# Substitutions in an antibody Fv against the ribonuclease VapC

The starting design was an antibody Fv that sat across helices and adjoining loops of the ribonuclease VapC from Pseudomonadota, mainly through its heavy chain. All structures were models, and all binding effects were predicted by scoring them rather than measured.

Target sequence: MPADIAFDSNMVLYLLSTEEAKAETAARLLSQKGVVSVQVLNEVSNVMRRKWQMDWEEIDDFLQALMPVCIIRPLTLSVHRLGLDLARRHHFSIYDAMIVAAAIDSGCRVLYSEDMQHGFTVESLQIINPFHA

Starting design, numbered sequentially along each chain: VH: QVELVQSGAEVKKPGESLKISCKGSGYIFDFYYIGWVRQAPGKGLEWMGIIFPGRGSTRYSPSFQGQVTISADKSISTAYLQWSSLKASDTAMYYCARILLFSSGGKFDYWGQGTLVTVSS VL: DIALTQPASVSGSPGQSITISCTGTSSDFGPGNYVSWYQQHPGKAPKLMIYEYSKRASGVSNRFSGSKSGNTASLTISGLQAEDEADYYCSSSRISSRRIVFGGGTKLTVL

Modelled complex:
Amino acid sequence: MPADIAFDSNMVLYLLSTEEAKAETAARLLSQKGVVSVQVLNEVSNVMRRKWQMDWEEIDDFLQALMPVCIIRPLTLSVHRLGLDLARRHHFSIYDAMIVAAAIDSGCRVLYSEDMQHGFTVESLQIINPFHA
Amino acid sequence: QVELVQSGAEVKKPGESLKISCKGSGYIFDFYYIGWVRQAPGKGLEWMGIIFPGRGSTRYSPSFQGQVTISADKSISTAYLQWSSLKASDTAMYYCARILLFSSGGKFDYWGQGTLVTVSS
Amino acid sequence: DIALTQPASVSGSPGQSITISCTGTSSDFGPGNYVSWYQQHPGKAPKLMIYEYSKRASGVSNRFSGSKSGNTASLTISGLQAEDEADYYCSSSRISSRRIVFGGGTKLTVL
Repeated sequence: MPADIAFDSNMVLYLLSTEEAKAETAARLLSQKGVVSVQVLNEVSNVMRRKWQMDWEEIDDFLQALMPVCIIRPLTLSVHRLGLDLARRHHFSIYDAMIVAAAIDSGCRVLYSEDMQHGFTVESLQIINPFHA
Repeated sequence: QVELVQSGAEVKKPGESLKISCKGSGYIFDFYYIGWVRQAPGKGLEWMGIIFPGRGSTRYSPSFQGQVTISADKSISTAYLQWSSLKASDTAMYYCARILLFSSGGKFDYWGQGTLVTVSS
Repeated sequence: DIALTQPASVSGSPGQSITISCTGTSSDFGPGNYVSWYQQHPGKAPKLMIYEYSKRASGVSNRFSGSKSGNTASLTISGLQAEDEADYYCSSSRISSRRIVFGGGTKLTVL
């Protein structure tokens, strides 16, 4: 599937945030049917479980609703190897590196993230913080 | 703007069926629970049940289990509350409300304007 | 279901502070449950005022504050104004357990 954009975990989580301006931005961006890697699903699930104390049914409700509006990409061995290389070269955390690697593997030009460096370019992918002033 | 718009007031007789609606706009309907709340004349708020439109899953208050049906059509961002056979005791104001998704939350952050249902012979 | 306990009514004069209590069981105040407060003027839908015990909803005056102590949540309204006259409901919920309860409501009269 040709896809232009990918989403980091915080973009998905802001869809559910009480911060209205960020939630509106996340909703607008998510309407564009971008890539969400399985690593993002893992991280969102962990936050929902650990921080928000959501039970498994609530987490499943959200994840099942998210999947049709996104392009879900697995973490293959080749993506993992690219991710480790990116972590080594650019000082990404392992989890961020997997997200970046999945976006590159999917052919995305943009990864939306609040926590990664705004404007950073790796290969053909640019990381954009949509909340950057 | 997040908005919930409910269908208009209803006057019914006991034994009749009824389906009232709640249309959401200004947000991604599929990602939020919609709850139904009853308020009998001069009384407090009673939770009836919830639906998660993205999956269609429902959960009912024990007091309303088997008494009503909650459903949704996410293609038109609309939730429904339905009775197969109304009783005079169903006379009340019925609100829909959006519930911000999280286990921490009976947080009903946006409410519809209410639908008054009157059931009398 | 056991409703959360609120006083039936409270009153105060303009400019004063008042507090409305909401008391439940340890199940109502345990992990995964949170208390919210709603204001309802006559003929209007309820409006969320406070969530997660103490966080103000968007657009709500800082005259409204919430707190928790043990199995009691409290809504405090400072600088009381005539428009604060309304019914106030607390709620406690955990969606997965079908444990969504409202308090019986408190009528606030501003004298």

Heavy-chain Phe31 and Phe52 covered a hydrophobic patch around target Phe62 and Ala65. Beside it, heavy-chain Tyr33, Arg55, Ser57 and Arg59 met the acidic row of target Glu57, Asp60 and Asp61. Heavy-chain Tyr32 and Leu100 and light-chain Tyr51 held the target stretch from Leu15 to Thr18.

## Heavy-chain tryptophan in place of Phe52, tyrosine in place of Ser104 and glutamate in place of Lys107

The predicted effect was strongly negative, and the starting design remained the reference, the best design so far. Phe52 had rested against target Asp61, Phe62 and Ala65, while the other two residues were peripheral. Tryptophan may have been too bulky, but no reliable pose emerged to check this.

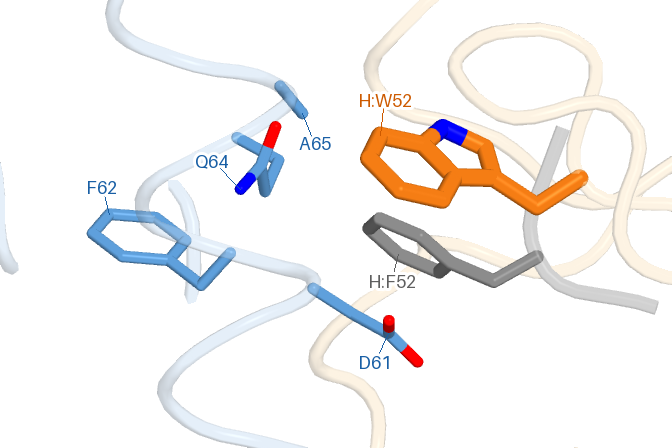
Heavy-chain tryptophan (orange) in place of Phe52 (gray), with target Asp61, Phe62 and Ala65 (blue). Dashes in these pictures mark polar contacts in a single prediction; the discussion ignores those that don't recur across predictions.

## Heavy-chain tyrosine in place of Ile28 and histidine in place of Arg55; light-chain histidine in place of Tyr51

This mutant was inferior by the score. Arg55's salt bridges to target Asp60 and Asp61 disappeared, as did Tyr51's hydrogen bond to target Thr18. The pose also shifted, drawing heavy-chain Phe31 off the hydrophobic patch. Any of these losses could have contributed.

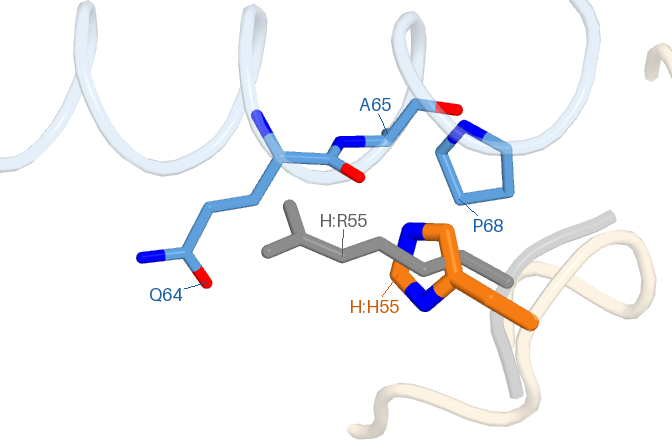
Heavy-chain histidine in place of Arg55 near target Gln64 and Ala65, with the old binder overlaid on the new pose.

## Heavy-chain asparagine in place of Arg59 and glutamine in place of Lys107; light-chain leucine in place of Pro31

The combination was computed to be unfavorable. The short, neutral asparagine could not replace Arg59's salt bridges to target Glu57 and Asp61. That seemed the likeliest cause, since the other two positions had little or no target contact.

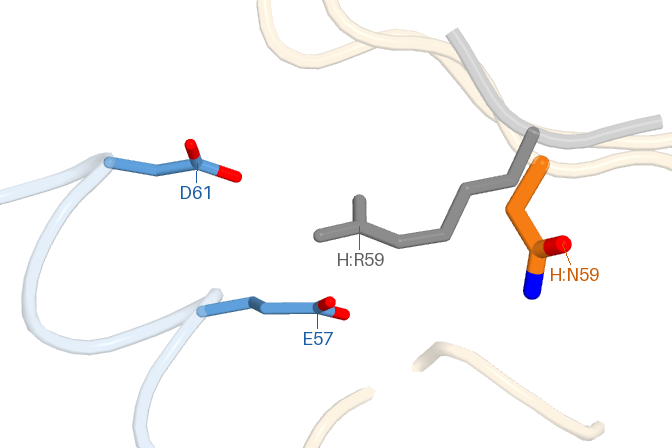
Heavy-chain asparagine in place of Arg59, with target Glu57 and Asp61.

## Heavy-chain leucine in place of Phe31, serine in place of Phe102 and arginine in place of Ser104

The predicted effect was positive, and this mutant became the reference. Leu31 gave up target Leu15 but still covered Phe62, Ala65 and Leu66. In CDR-H3, Phe102 had only grazed the target, whereas serine hydrogen-bonded to the backbone of target Leu16 and, with Arg104, packed against target Trp52. The smaller residue may have let the loop settle closer, though no substitution was tested alone.

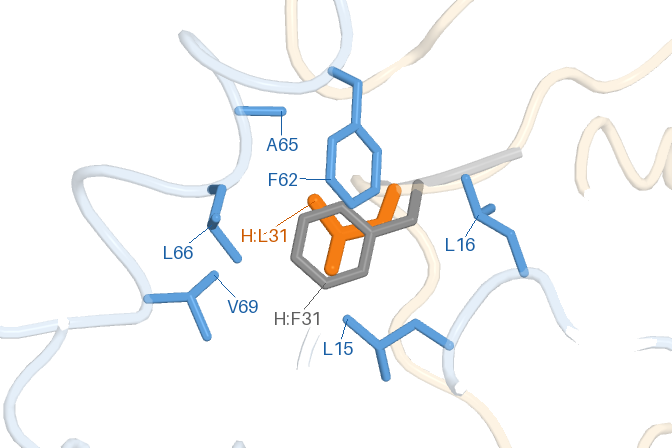
Heavy-chain leucine in place of Phe31, with target Leu15, Phe62, Ala65 and Leu66.

## Heavy-chain serine in place of Tyr33

This single substitution was computed to be highly unfavorable. Tyr33 had reached from CDR-H1 to hydrogen-bond with target Asp61, and without it the Fv could not be placed confidently. Serine retained a hydroxyl but probably lacked the reach and bulk.

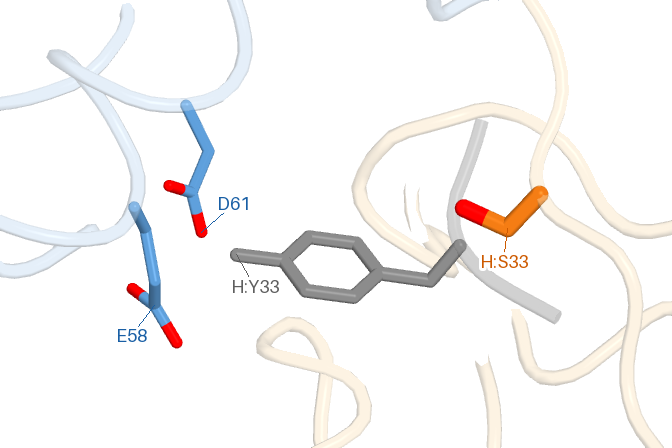
Heavy-chain serine in place of Tyr33, with target Glu58 and Asp61.

## Heavy-chain asparagine in place of Arg55, histidine in place of Leu100 and tyrosine in place of Leu101

The mutant was expected to be a much weaker binder. Arg55 had paired with target Asp60 and Asp61, and Leu100 had lain against target Leu16 and Thr18, while Leu101 made only slight contact. Removing a charge and an aliphatic contact together may explain the result, but the new pose was too uncertain to read.

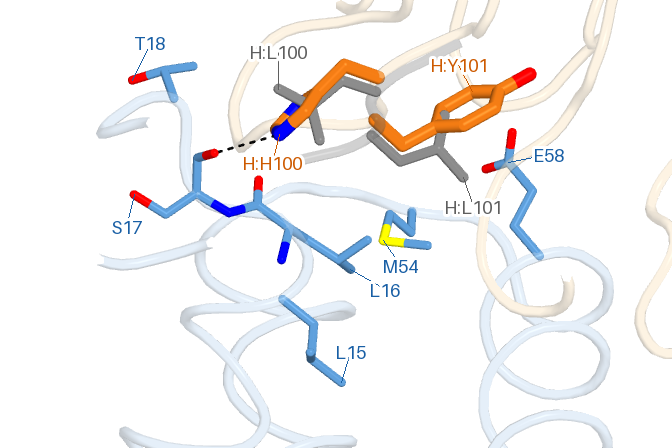
Heavy-chain histidine in place of Leu100 and tyrosine in place of Leu101, with target Leu16, Thr18 and Met54.

## Heavy-chain phenylalanine in place of Tyr32 and aspartate in place of Ser103; light-chain alanine in place of Ser58

By the score, this mutant was far inferior, and it yielded no dependable pose. It lacked two hydroxyls: Tyr32 had hydrogen-bonded to the backbone of target Leu15, and Ser58 to target Glu20. The added negative charge may also have suited this acidic site poorly.

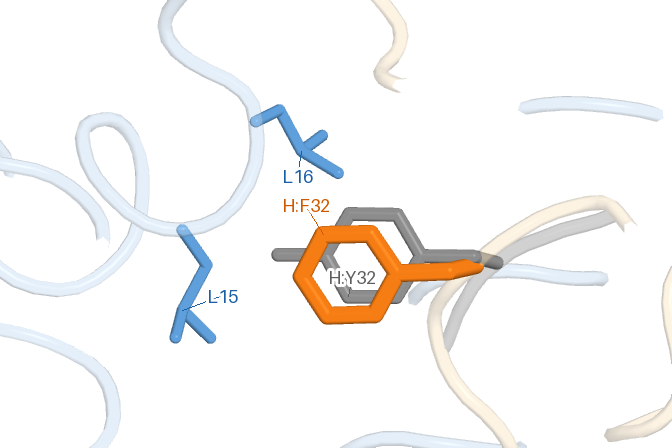
Heavy-chain phenylalanine in place of Tyr32, with target Leu15 and Leu16.

## Heavy-chain tyrosine in place of Ile28 and valine in place of Tyr110; light-chain histidine in place of Ser58

A large negative effect was predicted. Tyr110 and Ser58 had both hydrogen-bonded to target Glu20, and Ile28 had rested on target Ala27. Lost polar contacts and crowding were both plausible, but the modelled complex was too doubtful to distinguish them.

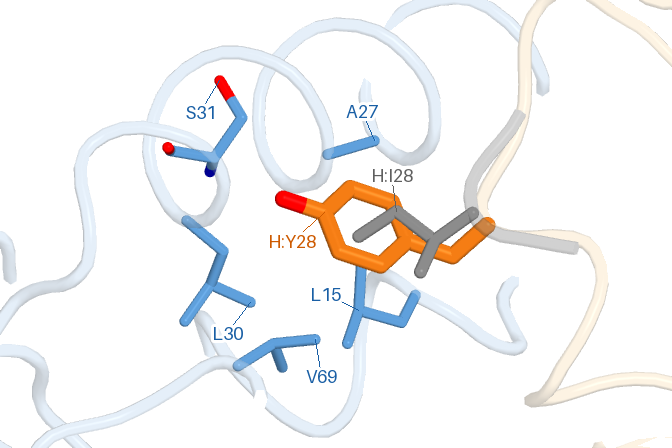
Heavy-chain tyrosine in place of Ile28, with target Ala27, Ser31 and Val69.

## Light-chain alanine in place of Gly32

The predicted effect was about neutral, so the reference stood. Both residues merely brushed target Gln53, suggesting that this CDR-L1 position had room for a methyl group but little use for one.

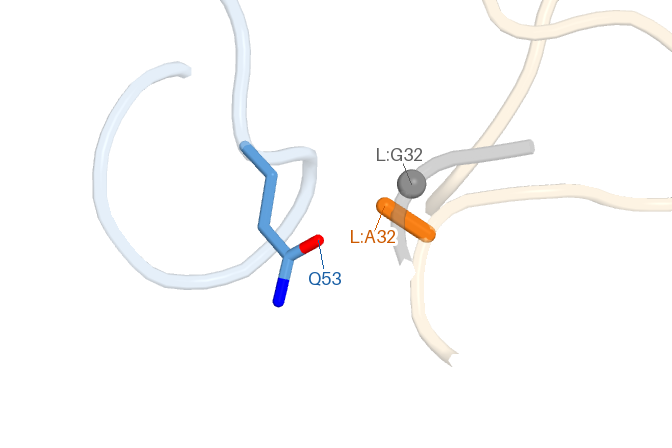
Light-chain alanine in place of Gly32, with target Gln53.

## Heavy-chain isoleucine in place of Lys107

This substitution was computed to be favorable and was carried forward. Like lysine, isoleucine scarcely reached target Thr18. Elsewhere in CDR-H3, however, Leu101 gained packing against target Met54, and Arg104 against target Lys51 and Gln53. The benefit was therefore probably indirect, through the loop's shape.

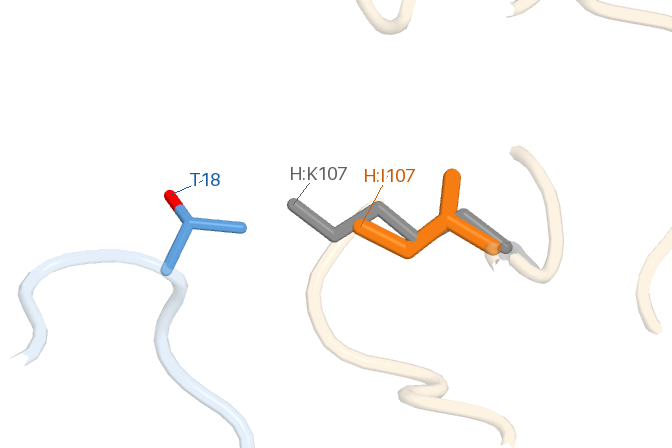
Heavy-chain isoleucine in place of Lys107, with target Thr18.

## Heavy-chain tryptophan in place of Tyr32 and lysine in place of Tyr33; light-chain histidine in place of Ser58

The mutant was far inferior to the new reference by the score. Trp32 preserved tyrosine's contacts, but Lys33 traded the hydrogen bond to target Asp61 for a salt bridge to Glu58, and His58 lost touch with target Glu20. Added charge pairing apparently did not compensate.

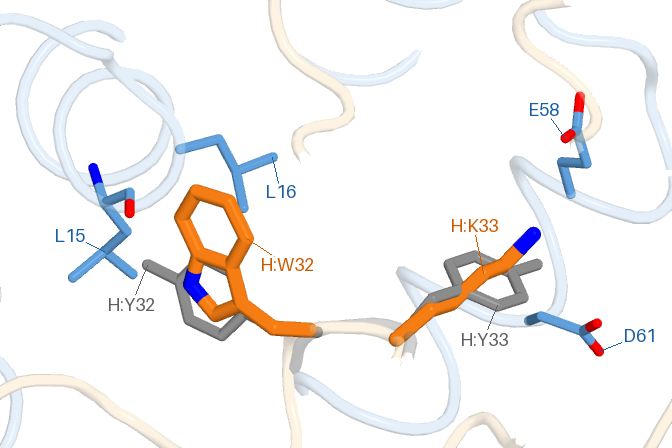
Heavy-chain tryptophan in place of Tyr32 and lysine in place of Tyr33, with target Leu15, Glu58 and Asp61.

## Heavy-chain serine in place of Arg55

A weaker binder was expected from this substitution. Serine hydrogen-bonded to target Asp61 but lost arginine's salt bridge and backbone hydrogen bond with target Asp60. New contacts to target Glu57 formed elsewhere, yet a long, positive side chain seemed more valuable in this part of CDR-H2.

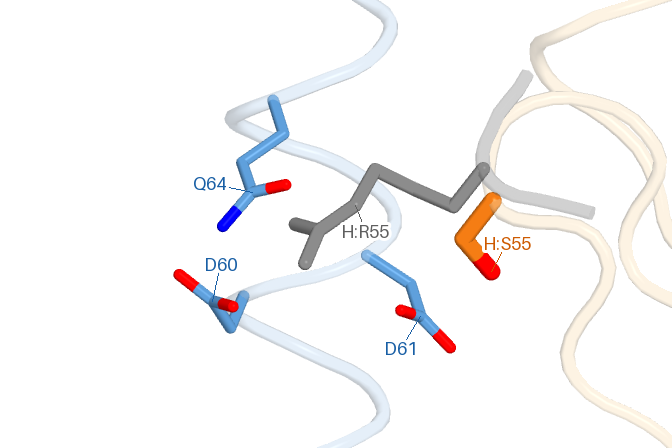
Heavy-chain serine in place of Arg55, with target Asp60, Asp61 and Gln64.

## Heavy-chain phenylalanine in place of Tyr33 and glycine in place of Ser102; light-chain tyrosine in place of Ser96

Together these were computed to be very unfavorable. Phe33 made no lasting contact, and Gly102 lost the hydrogen bond to the backbone of target Leu16. Tyr96 bonded to target Asp61 while heavy-chain positions 33 and 57 no longer did, so it may have displaced better partners.

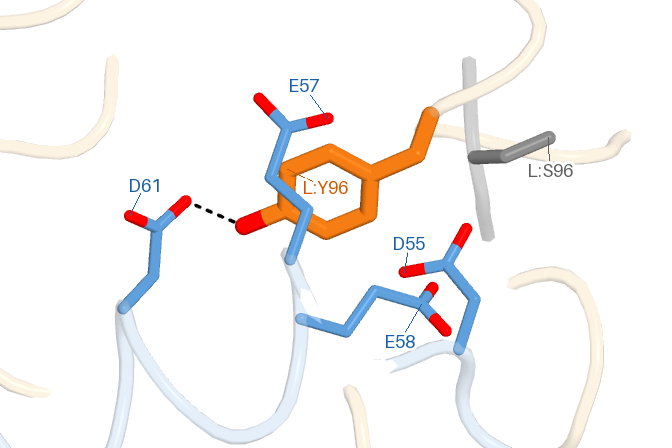
Light-chain tyrosine in place of Ser96 near target Glu57, Glu58 and Asp61, with the old binder overlaid on the new pose.

## Heavy-chain asparagine in place of both Tyr32 and Phe52, and lysine in place of Arg59

The predicted effect was sharply negative, with no credible pose. Lysine conserved the charge that had paired with target Glu57. The asparagines, however, removed rings that had covered target Leu15, Leu16, Phe62 and Ala65, a nonpolar surface that small amides presumably matched poorly.

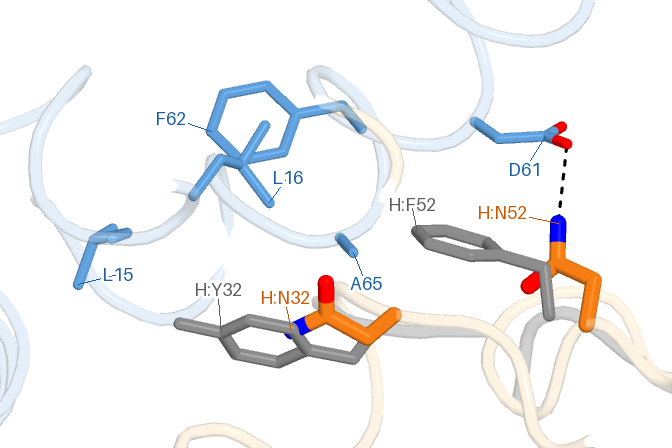
Heavy-chain asparagines in place of Tyr32 and Phe52, with target Leu15, Leu16, Phe62 and Ala65.

## Light-chain lysine in place of Gly32, threonine in place of Ile95 and lysine in place of Arg98

This mutant was superior by the score and became the reference. In CDR-L3, Thr95 exchanged isoleucine's packing against target Met54 and Glu58 for a hydrogen bond to the backbone of target Gln53. Lys98 formed salt bridges with target Asp55 and Glu57, where arginine had had no stable partner. Lys32 stayed peripheral, so the new polar contacts were the likelier, though unproven, source of the gain.

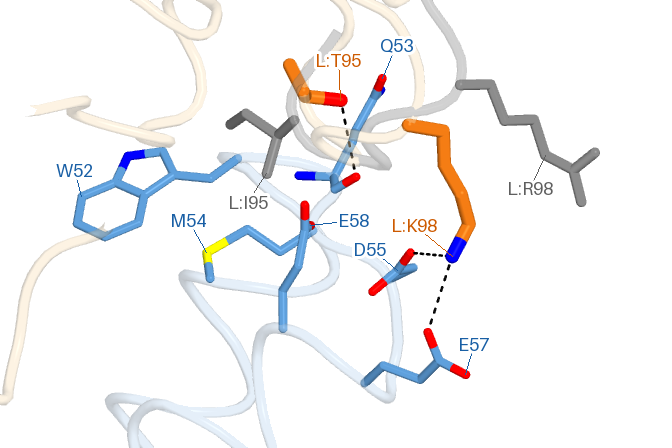
Light-chain threonine in place of Ile95 and lysine in place of Arg98, with target Gln53, Asp55 and Glu57.

## Heavy-chain glycine in place of Arg55 and phenylalanine in place of Leu100; light-chain arginine in place of Ser97

The result was expected to be a far weaker binder. Arg97 gained a salt bridge to target Glu58, but Gly55 forfeited the one to target Asp60. Phe100 added contact with target Ser17, while CDR-H1 lost packing against target Leu15, Leu66 and Val69, perhaps because the larger ring pushed it away.

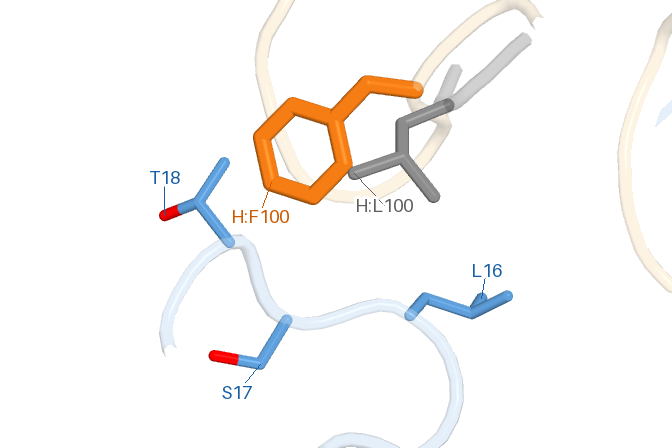
Heavy-chain phenylalanine in place of Leu100, with target Leu16, Ser17 and Thr18.

## Light-chain leucine in place of Thr95

The predicted effect was negative, and threonine was retained. Leucine lost both the hydrogen bond and the packing with target Gln53, and only skimmed Glu58. This supported the inference that a small polar residue suited the position better than an aliphatic one.

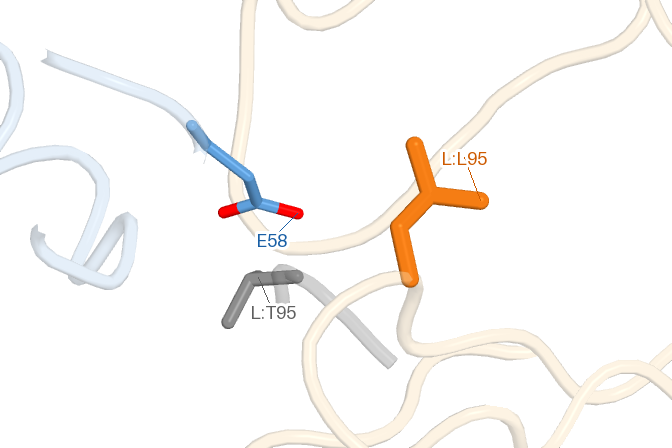
Light-chain leucine in place of Thr95 near target Glu58, with the old binder overlaid on the new pose.

## The final design and what the predictions favored

The best design was far superior to the start by the score, with a confidently modelled interface. It carried heavy-chain Leu31, Ser102, Arg104 and Ile107, and light-chain Lys32, Thr95 and Lys98.

Final design: VH: QVELVQSGAEVKKPGESLKISCKGSGYIFDLYYIGWVRQAPGKGLEWMGIIFPGRGSTRYSPSFQGQVTISADKSISTAYLQWSSLKASDTAMYYCARILLSSRGGIFDYWGQGTLVTVSS VL: DIALTQPASVSGSPGQSITISCTGTSSDFGPKNYVSWYQQHPGKAPKLMIYEYSKRASGVSNRFSGSKSGNTASLTISGLQAEDEADYYCSSSRTSSKRIVFGGGTKLTVL

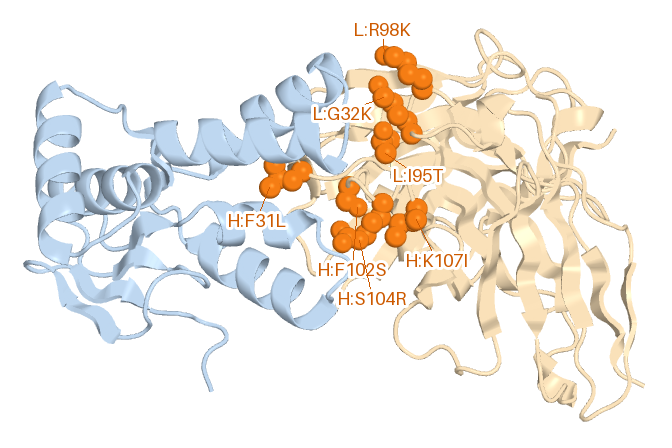
The final complex, with the target pale blue, the binder pale orange and the substituted side chains as orange spheres.

The predictions favored aliphatic or aromatic cover over the target's nonpolar surface: heavy-chain Leu31 and Phe52 on target Phe62 and Ala65, and heavy-chain Tyr32 and Leu100 around target Leu16. Along the acidic row, they favored heavy-chain Tyr33 hydrogen-bonding to target Asp61, with long positive side chains at heavy-chain 55 and 59 and light-chain 98. Small hydroxyl residues at heavy-chain 102 and light-chain 95 suited the region around target Trp52 and Gln53, and isoleucine was preferred to lysine at heavy-chain 107.

Single substitutions argued most directly against shortening heavy-chain Tyr33 or Arg55, or making light-chain Thr95 aliphatic. Combined substitutions argued more tentatively against enlarging heavy-chain Ile28, Phe52 or Leu100, removing hydrogen bonds to target Leu15 and Glu20, or adding a salt bridge at the expense of established contacts.